Tuning a helical minibinder against YabP

The target was the sporulation protein YabP from Bacillota: MVEGGDQKLVLTNRKKLEATGVLQILSYDAEEINLETGIGLLVLKGEGMVVTHLDLDQGEVVVQGLLNEIVYSEDRGKKIKAKGKNILERLLK

The starting design was a 66-residue minibinder: DSSERIRKLLEKQLEFFENILKKLEKKEEEEEDMGEEEKEELKEAKAAVRKIIDQLSQQLQKLLSS

In silico complex, binder last:
């Protein structure tokens, strides 16, 4: 099965991001979401971001909110796992 | 084999979101004095996380029943 080979991002009005090829969510809060994908770490930065759909069998994620940055980073995947810090976890203490 | 990998991912992601939900519920209980806007934001965050947990649970059930 070659579903991991079809990586797509569809951004509508900077308020809805539909992503395929997603393997898992590594961190999640309203200002930063990190997704592991078949082609690298996908870092989303924005405001009021919420994951509204997550299908790991099909590798689909939908994020709604104002998106400011969409970045693929291979180095960050290794470092983010080691640090594991995000703003939501700090607020949830 | 690939079914096993997906099952493990679903279980890991379920645990990830369940832990987030537990922390949000705790914060909701501890912050009775928070303002109405902050209460609504927390309620919406909880609802969004619950929806994802439901989606992952349904995916896991579908996988186990096939």
């Amino acid at each position: 099965m070659v579903e991991g080979g079809d990586q797509k991002l569809v951004l509508t009005n900077r308020k809805k991001l539909e992503a395929t090829g997603v393997l898992q969510i590594l961190s999640y809060d309203a200002e930063e979401i990190n997704l592991e994908t078949g082609i690298g770490l996908l870092v989303l930065k924005g405001e009021g971001m919420v994951v509204t759909h997550l299908d790991l069998d099909q590798g689909e994620v939908v994020v709604q909110g104002l998106l400011n940055e969409i970045v693929y980073s291979e180095d960050r995947g290794k470092k983010i796992k080691a640090k594991g810090k995000n703003i939501l976890e700090r607020l949830l203490k | 084999d690939s079914s096993e990998r997906i099952r493990k991912l679903l279980e890991k992601q379920l645990e990830f979101f369940e832990n987030i939900l537990k922390k949000l519920e705790k914060k909701e209980e501890e912050e009775e004095d928070m303002g109405e806007e902050e209460k609504e934001e927390l309620k919406e965050a909880k609802a969004a996380v619950r929806k994802i947990i439901d989606q992952l649970s349904q995916q896991l059930q579908k996988l186990l029943s096939s």

The site lay mainly on the target's strand residues L23 to Y28 and V50 to D55, along with the adjoining loop at L56. The binder faced it with two helices. All structures and changes in binding described here were predicted, not measured. Each design was made from, and compared with, the best one so far, called the template.

With Q59L installed, the binder was predicted to be far inferior. Q59, on the second helix, had hydrogen-bonded to the backbone of target L54 and L56 and rested against D55. The mutant could not be placed reliably on the target. Leucine cannot make those side-chain hydrogen bonds, which probably explains the loss.

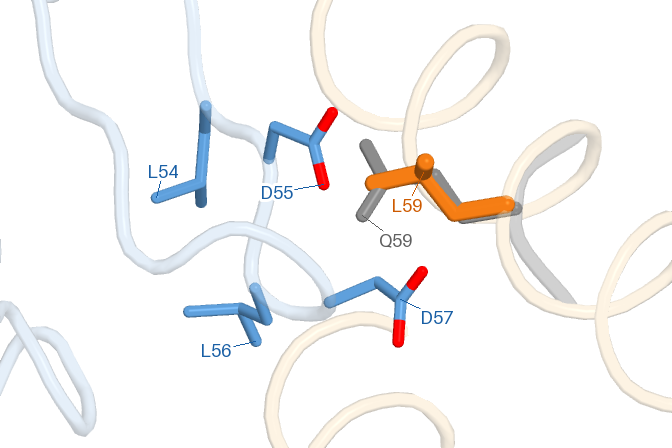
Q59L overlaid on the template's pose near target L54 to D57, with the old side chain gray, the new one orange and target residues blue. Each close-up shows one of several predicted models, with close polar atoms joined by dashes; some don't hold up in repeat predictions, and the text doesn't count them.

Versus the template, K27E+K51L+Q55H was predicted to bind far worse, with no dependable binding mode. K27, on the first helix, had bonded to the backbone of target L91 and touched L92. On the second helix, Q55 had bonded to the backbone of target T52 and L54, while K51 only grazed T52. Lost backbone bonds were a plausible cause, but no single mutation could be blamed.

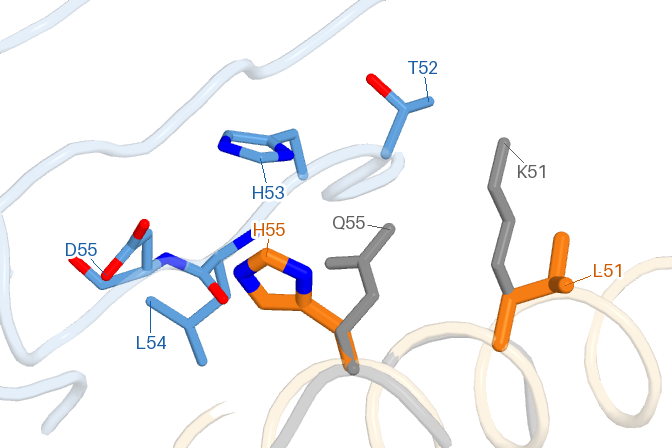
Q55H and K51L overlaid on the template's pose near target T52 to D55.

Carrying F16W+F17Y+L56R, the binder formed a much weaker predicted interaction, and its position became uncertain. The first-helix phenylalanines had together covered target I25 to Y28 and L54, and binder L56 had met target L54 and L56. Added bulk, a hydroxyl and a charge may each have suited this largely nonpolar surface poorly.

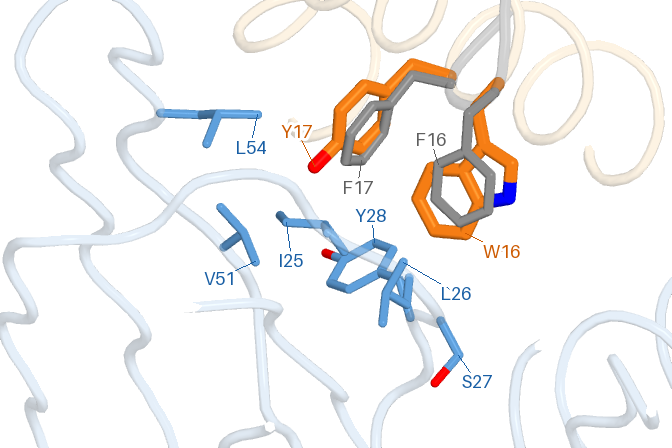
F16W and F17Y overlaid on the template's pose near target I25 to Y28, V51 and L54.

Per the model, F17Y+K23Y+Q55S probably impaired recognition severely, leaving no trustworthy complex. Binder K23 had made no lasting contact, so suspicion fell on the others. Tyrosine brought a hydroxyl toward target I25, Y28 and L54, and serine was likely too short to reach the backbone as Q55 had.

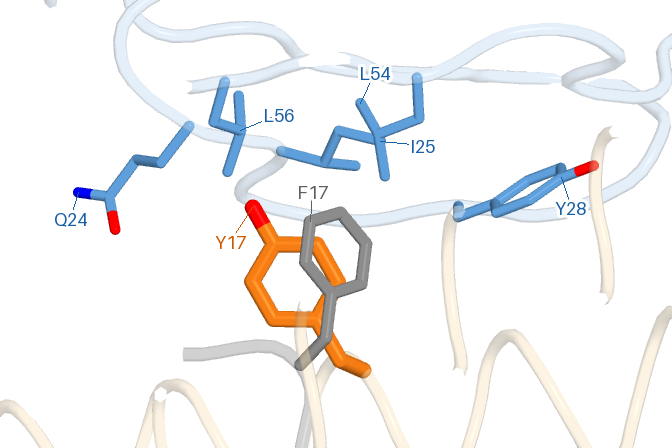
F17Y beside target Q24, I25, Y28, L54 and L56.

With R5Y+E30R installed, the binder was expected to be far inferior, and its placement was unresolved. On the first helix, R5 had only brushed target L23, and E30 had no stable partner. These contacts did not explain so large a drop.

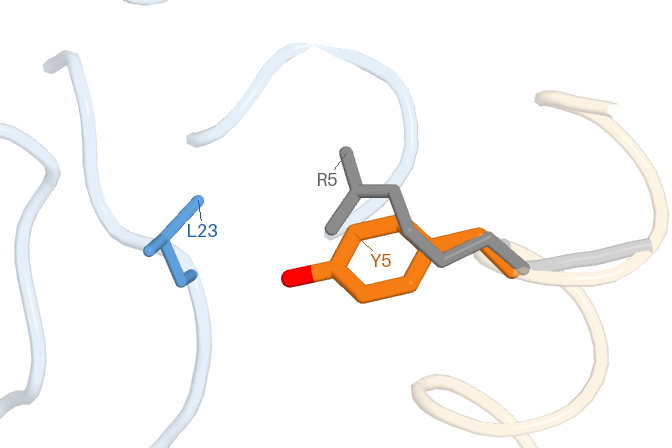
R5Y overlaid on the template's pose near target L23.

Against the template, F17W+I52T+L56E was computed to bind far worse, with no credible docking. I52, on the second helix, had lain along target V51 to L54. Threonine and glutamate made the binder's hydrophobic face more polar while tryptophan enlarged position 17, and any of these could have disturbed the fit.

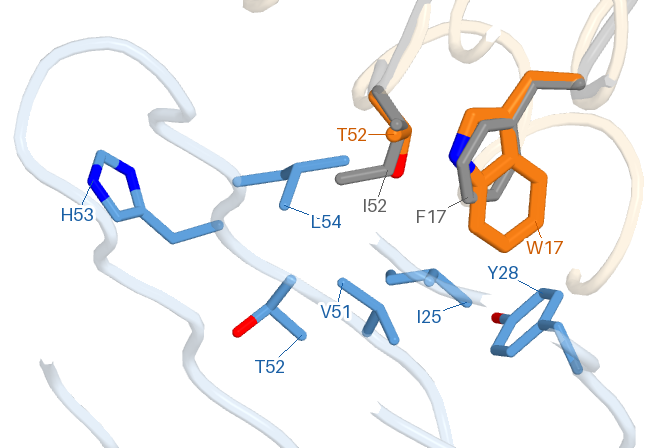
F17W and I52T overlaid on the template's pose near target I25, Y28 and V51 to L54.

Carrying Q13N+K27R, the binder had a far weaker modelled interaction and no well-defined position. Q13, on the first helix, had bonded to the backbone of target I25 while touching Q24, I25 and L56. Both mutations kept the side-chain chemistry but changed its reach, and their effects could not be separated here.

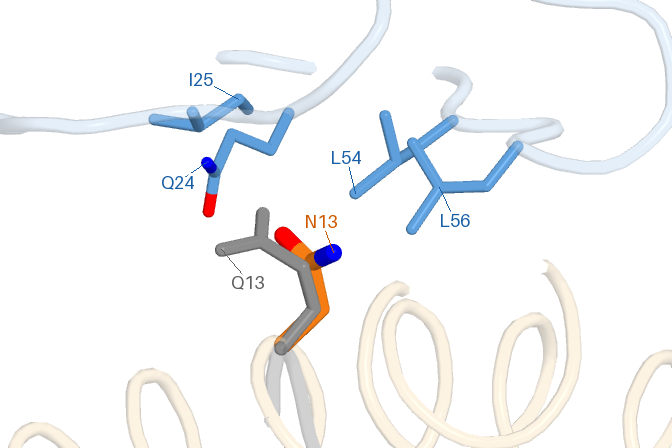
Q13N overlaid on the template's pose near target Q24, I25, L54 and L56.

In the model, F17W+K23R probably did great harm to recognition, and the complex was again unreliable. Since binder K23 had no steady partner, the likelier cause was tryptophan crowding the space that F17 filled among target I25, Y28 and L54.

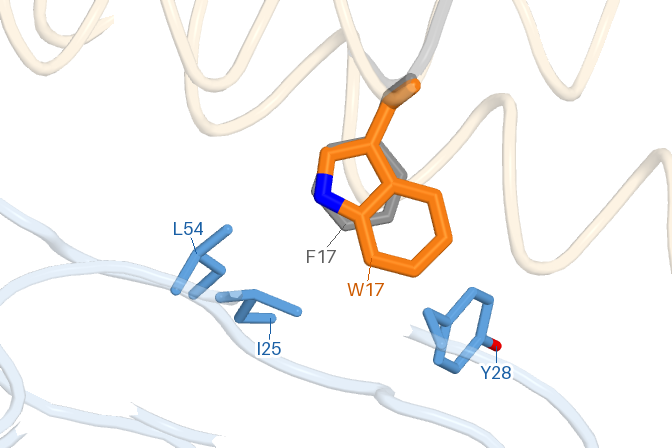
F17W overlaid on the template's pose near target I25, Y28 and L54.

With F17N+I20V+L24Q installed, the binder was predicted to be far poorer and could not be docked with confidence. Asparagine removed the ring at position 17, and valine shortened I20, which had leaned on target Y28. Binder L24 had made no consistent contact. Loss of hydrophobic cover around Y28 was a reasonable explanation.

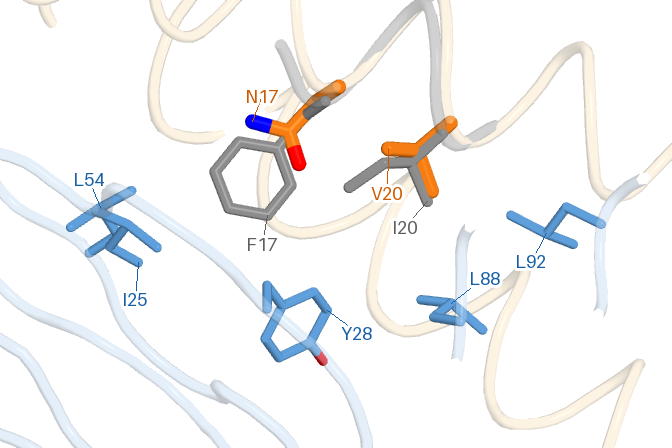
F17N and I20V overlaid on the template's pose near target I25, Y28, L54, L88 and L92.

Versus the template, L10F+K23N was predicted to bind worse. On the first helix, L10 had touched target L56, and phenylalanine kept that contact and reached D57 too. Binder position 23 stayed unengaged. The contacts offered no clear reason for the decline, a reminder that touching more of the target need not help.

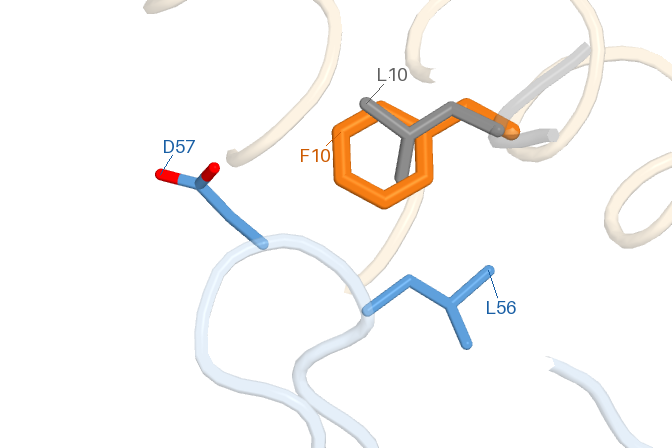
L10F beside target L56 and D57.

Carrying L9P+L56Q, the binder formed a far weaker computed interaction, with no settled orientation. L9 had rested on target Q24. Proline tends to break helices and may have distorted the first one, while glutamine put a polar group against target L54 and L56.

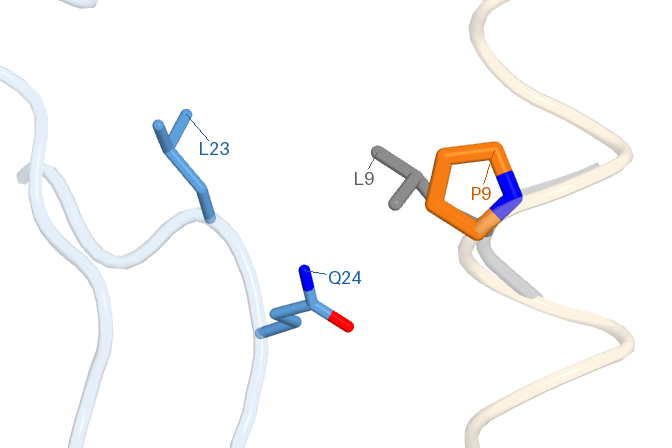
L9P overlaid on the template's pose near target L23 and Q24.

According to the model, K23N+L56M probably impaired recognition badly, and no reliable complex emerged. K23N had been compatible with a defined complex when paired with L10F, which pointed toward L56M. Methionine is hydrophobic, but its unbranched, flexible chain may have fitted target L54 and L56 less snugly than leucine.

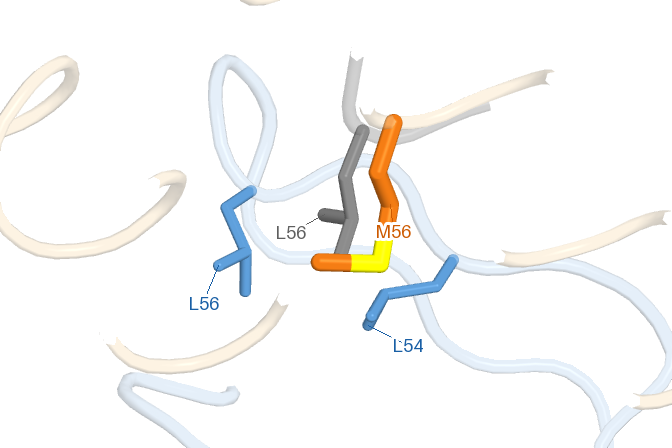
L56M beside target L54 and L56.

With L9R+Q55E installed, the binder was predicted to be far superior, and this design became the template. Where L9 had touched target Q24, arginine formed a salt bridge with target E3 and lay against L23. E55 kept the bond to the target's L54 backbone but gave up the one to T52, instead contacting and hydrogen-bonding to H53. Binder K51 now bonded to the T52 backbone. Better polar pairing on both helices probably helped, though neither mutation was tested alone.

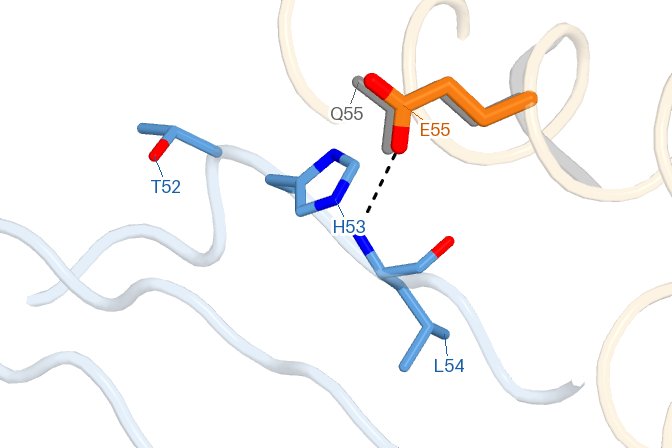
Q55E beside target T52, H53 and L54.

Versus this template, I52V was expected to bind about equally well, and it was not kept. The smaller valine lost contact with target T52 and H53 but still met V51 and L54, suggesting that those nonpolar partners were the ones that mattered.

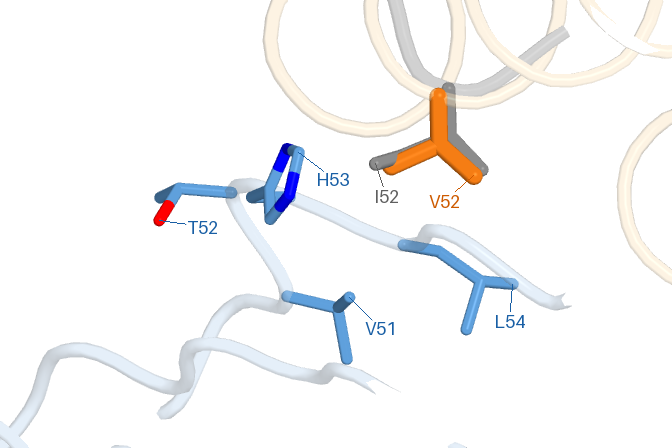
I52V beside target V51 to L54.

Carrying Q13N, the binder formed a stronger predicted interaction, and the mutation joined the template. Asparagine kept the bond to the target's I25 backbone and the contacts with Q24, I25 and L56, while binder R9 gained contact with Q24. The shorter amide may have let the helix settle more closely. The earlier setback with Q13N+K27R therefore probably reflected K27R or the different template.

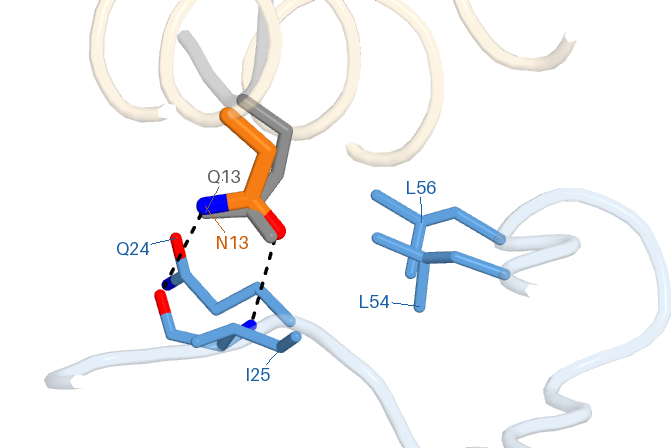
Q13N beside target Q24, I25, L54 and L56.

Per the model, I6L+K12G+E41T probably enhanced recognition, and all three were carried forward. On the first helix, I6 had only skimmed target L56 and D57, whereas leucine sat firmly against both. Glycine gave up the faint touch of K12 on target Q24, and binder position 41 remained out of contact. Binder Q59 gained a bond to the target's D57 backbone. A closer fit at this loop was the likeliest reason, although I6L was not isolated.

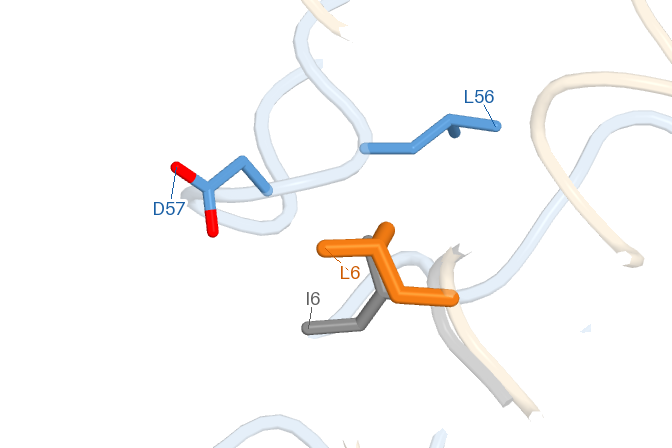
I6L beside target L56 and D57.

With A45M installed, the binder was predicted to be roughly equivalent, so the template stood. Neither alanine nor methionine at this second-helix position made steady contact with the target, so the longer side chain apparently had nothing to add.

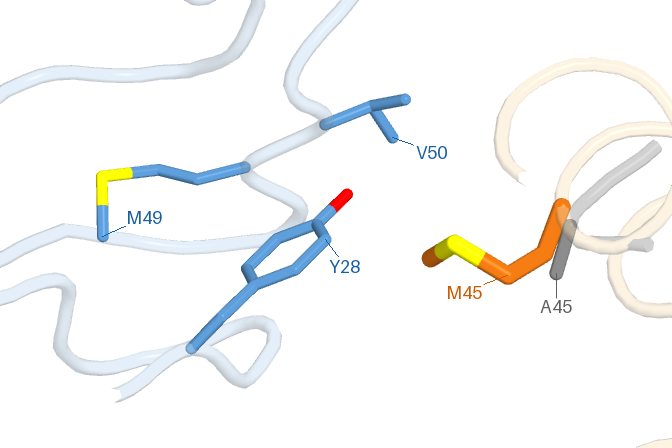
A45M beside target Y28, M49 and V50.

The best design carried I6L+L9R+K12G+Q13N+E41T+Q55E and was predicted to bind far better than the starting one: DSSERLRKRLEGNLEFFENILKKLEKKEEEEEDMGEEEKETLKEAKAAVRKIIDELSQQLQKLLSS

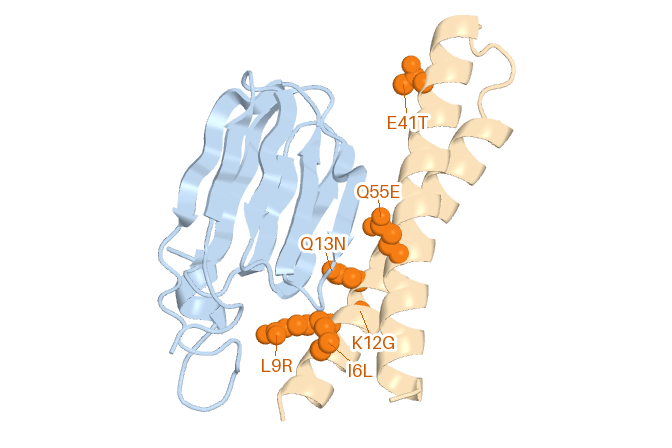
The final complex, with the target pale blue, the binder pale orange and side chains that differ from the start shown as orange spheres.

The predictions favored a hydrophobic center in which binder F16, F17 and I20 covered target Y28, with the phenylalanines also reaching I25. Binder I52 and L56 met target L54, and binder L6 and L10 flanked target L56. Position 52 accepted isoleucine or valine. Every design that replaced binder F17 or L56 fared far worse, though always with other mutations present.

Around that center, the predictions favored polar side chains that reached the target's backbone: asparagine at binder position 13 for I25, lysine at 51 for T52, glutamate at 55 for L54 and also the H53 side chain, and glutamine at 59 for L54, L56 and D57. They also favored positive charge near the target's acidic residues, since in the final model binder R5 and R9 paired with E3, and R9 with E36 as well. The clearest thing to avoid was trading the amide of binder Q59 for a hydrocarbon. Larger rings or polar groups in the hydrophobic center, and proline within a helix, also appeared unfavorable.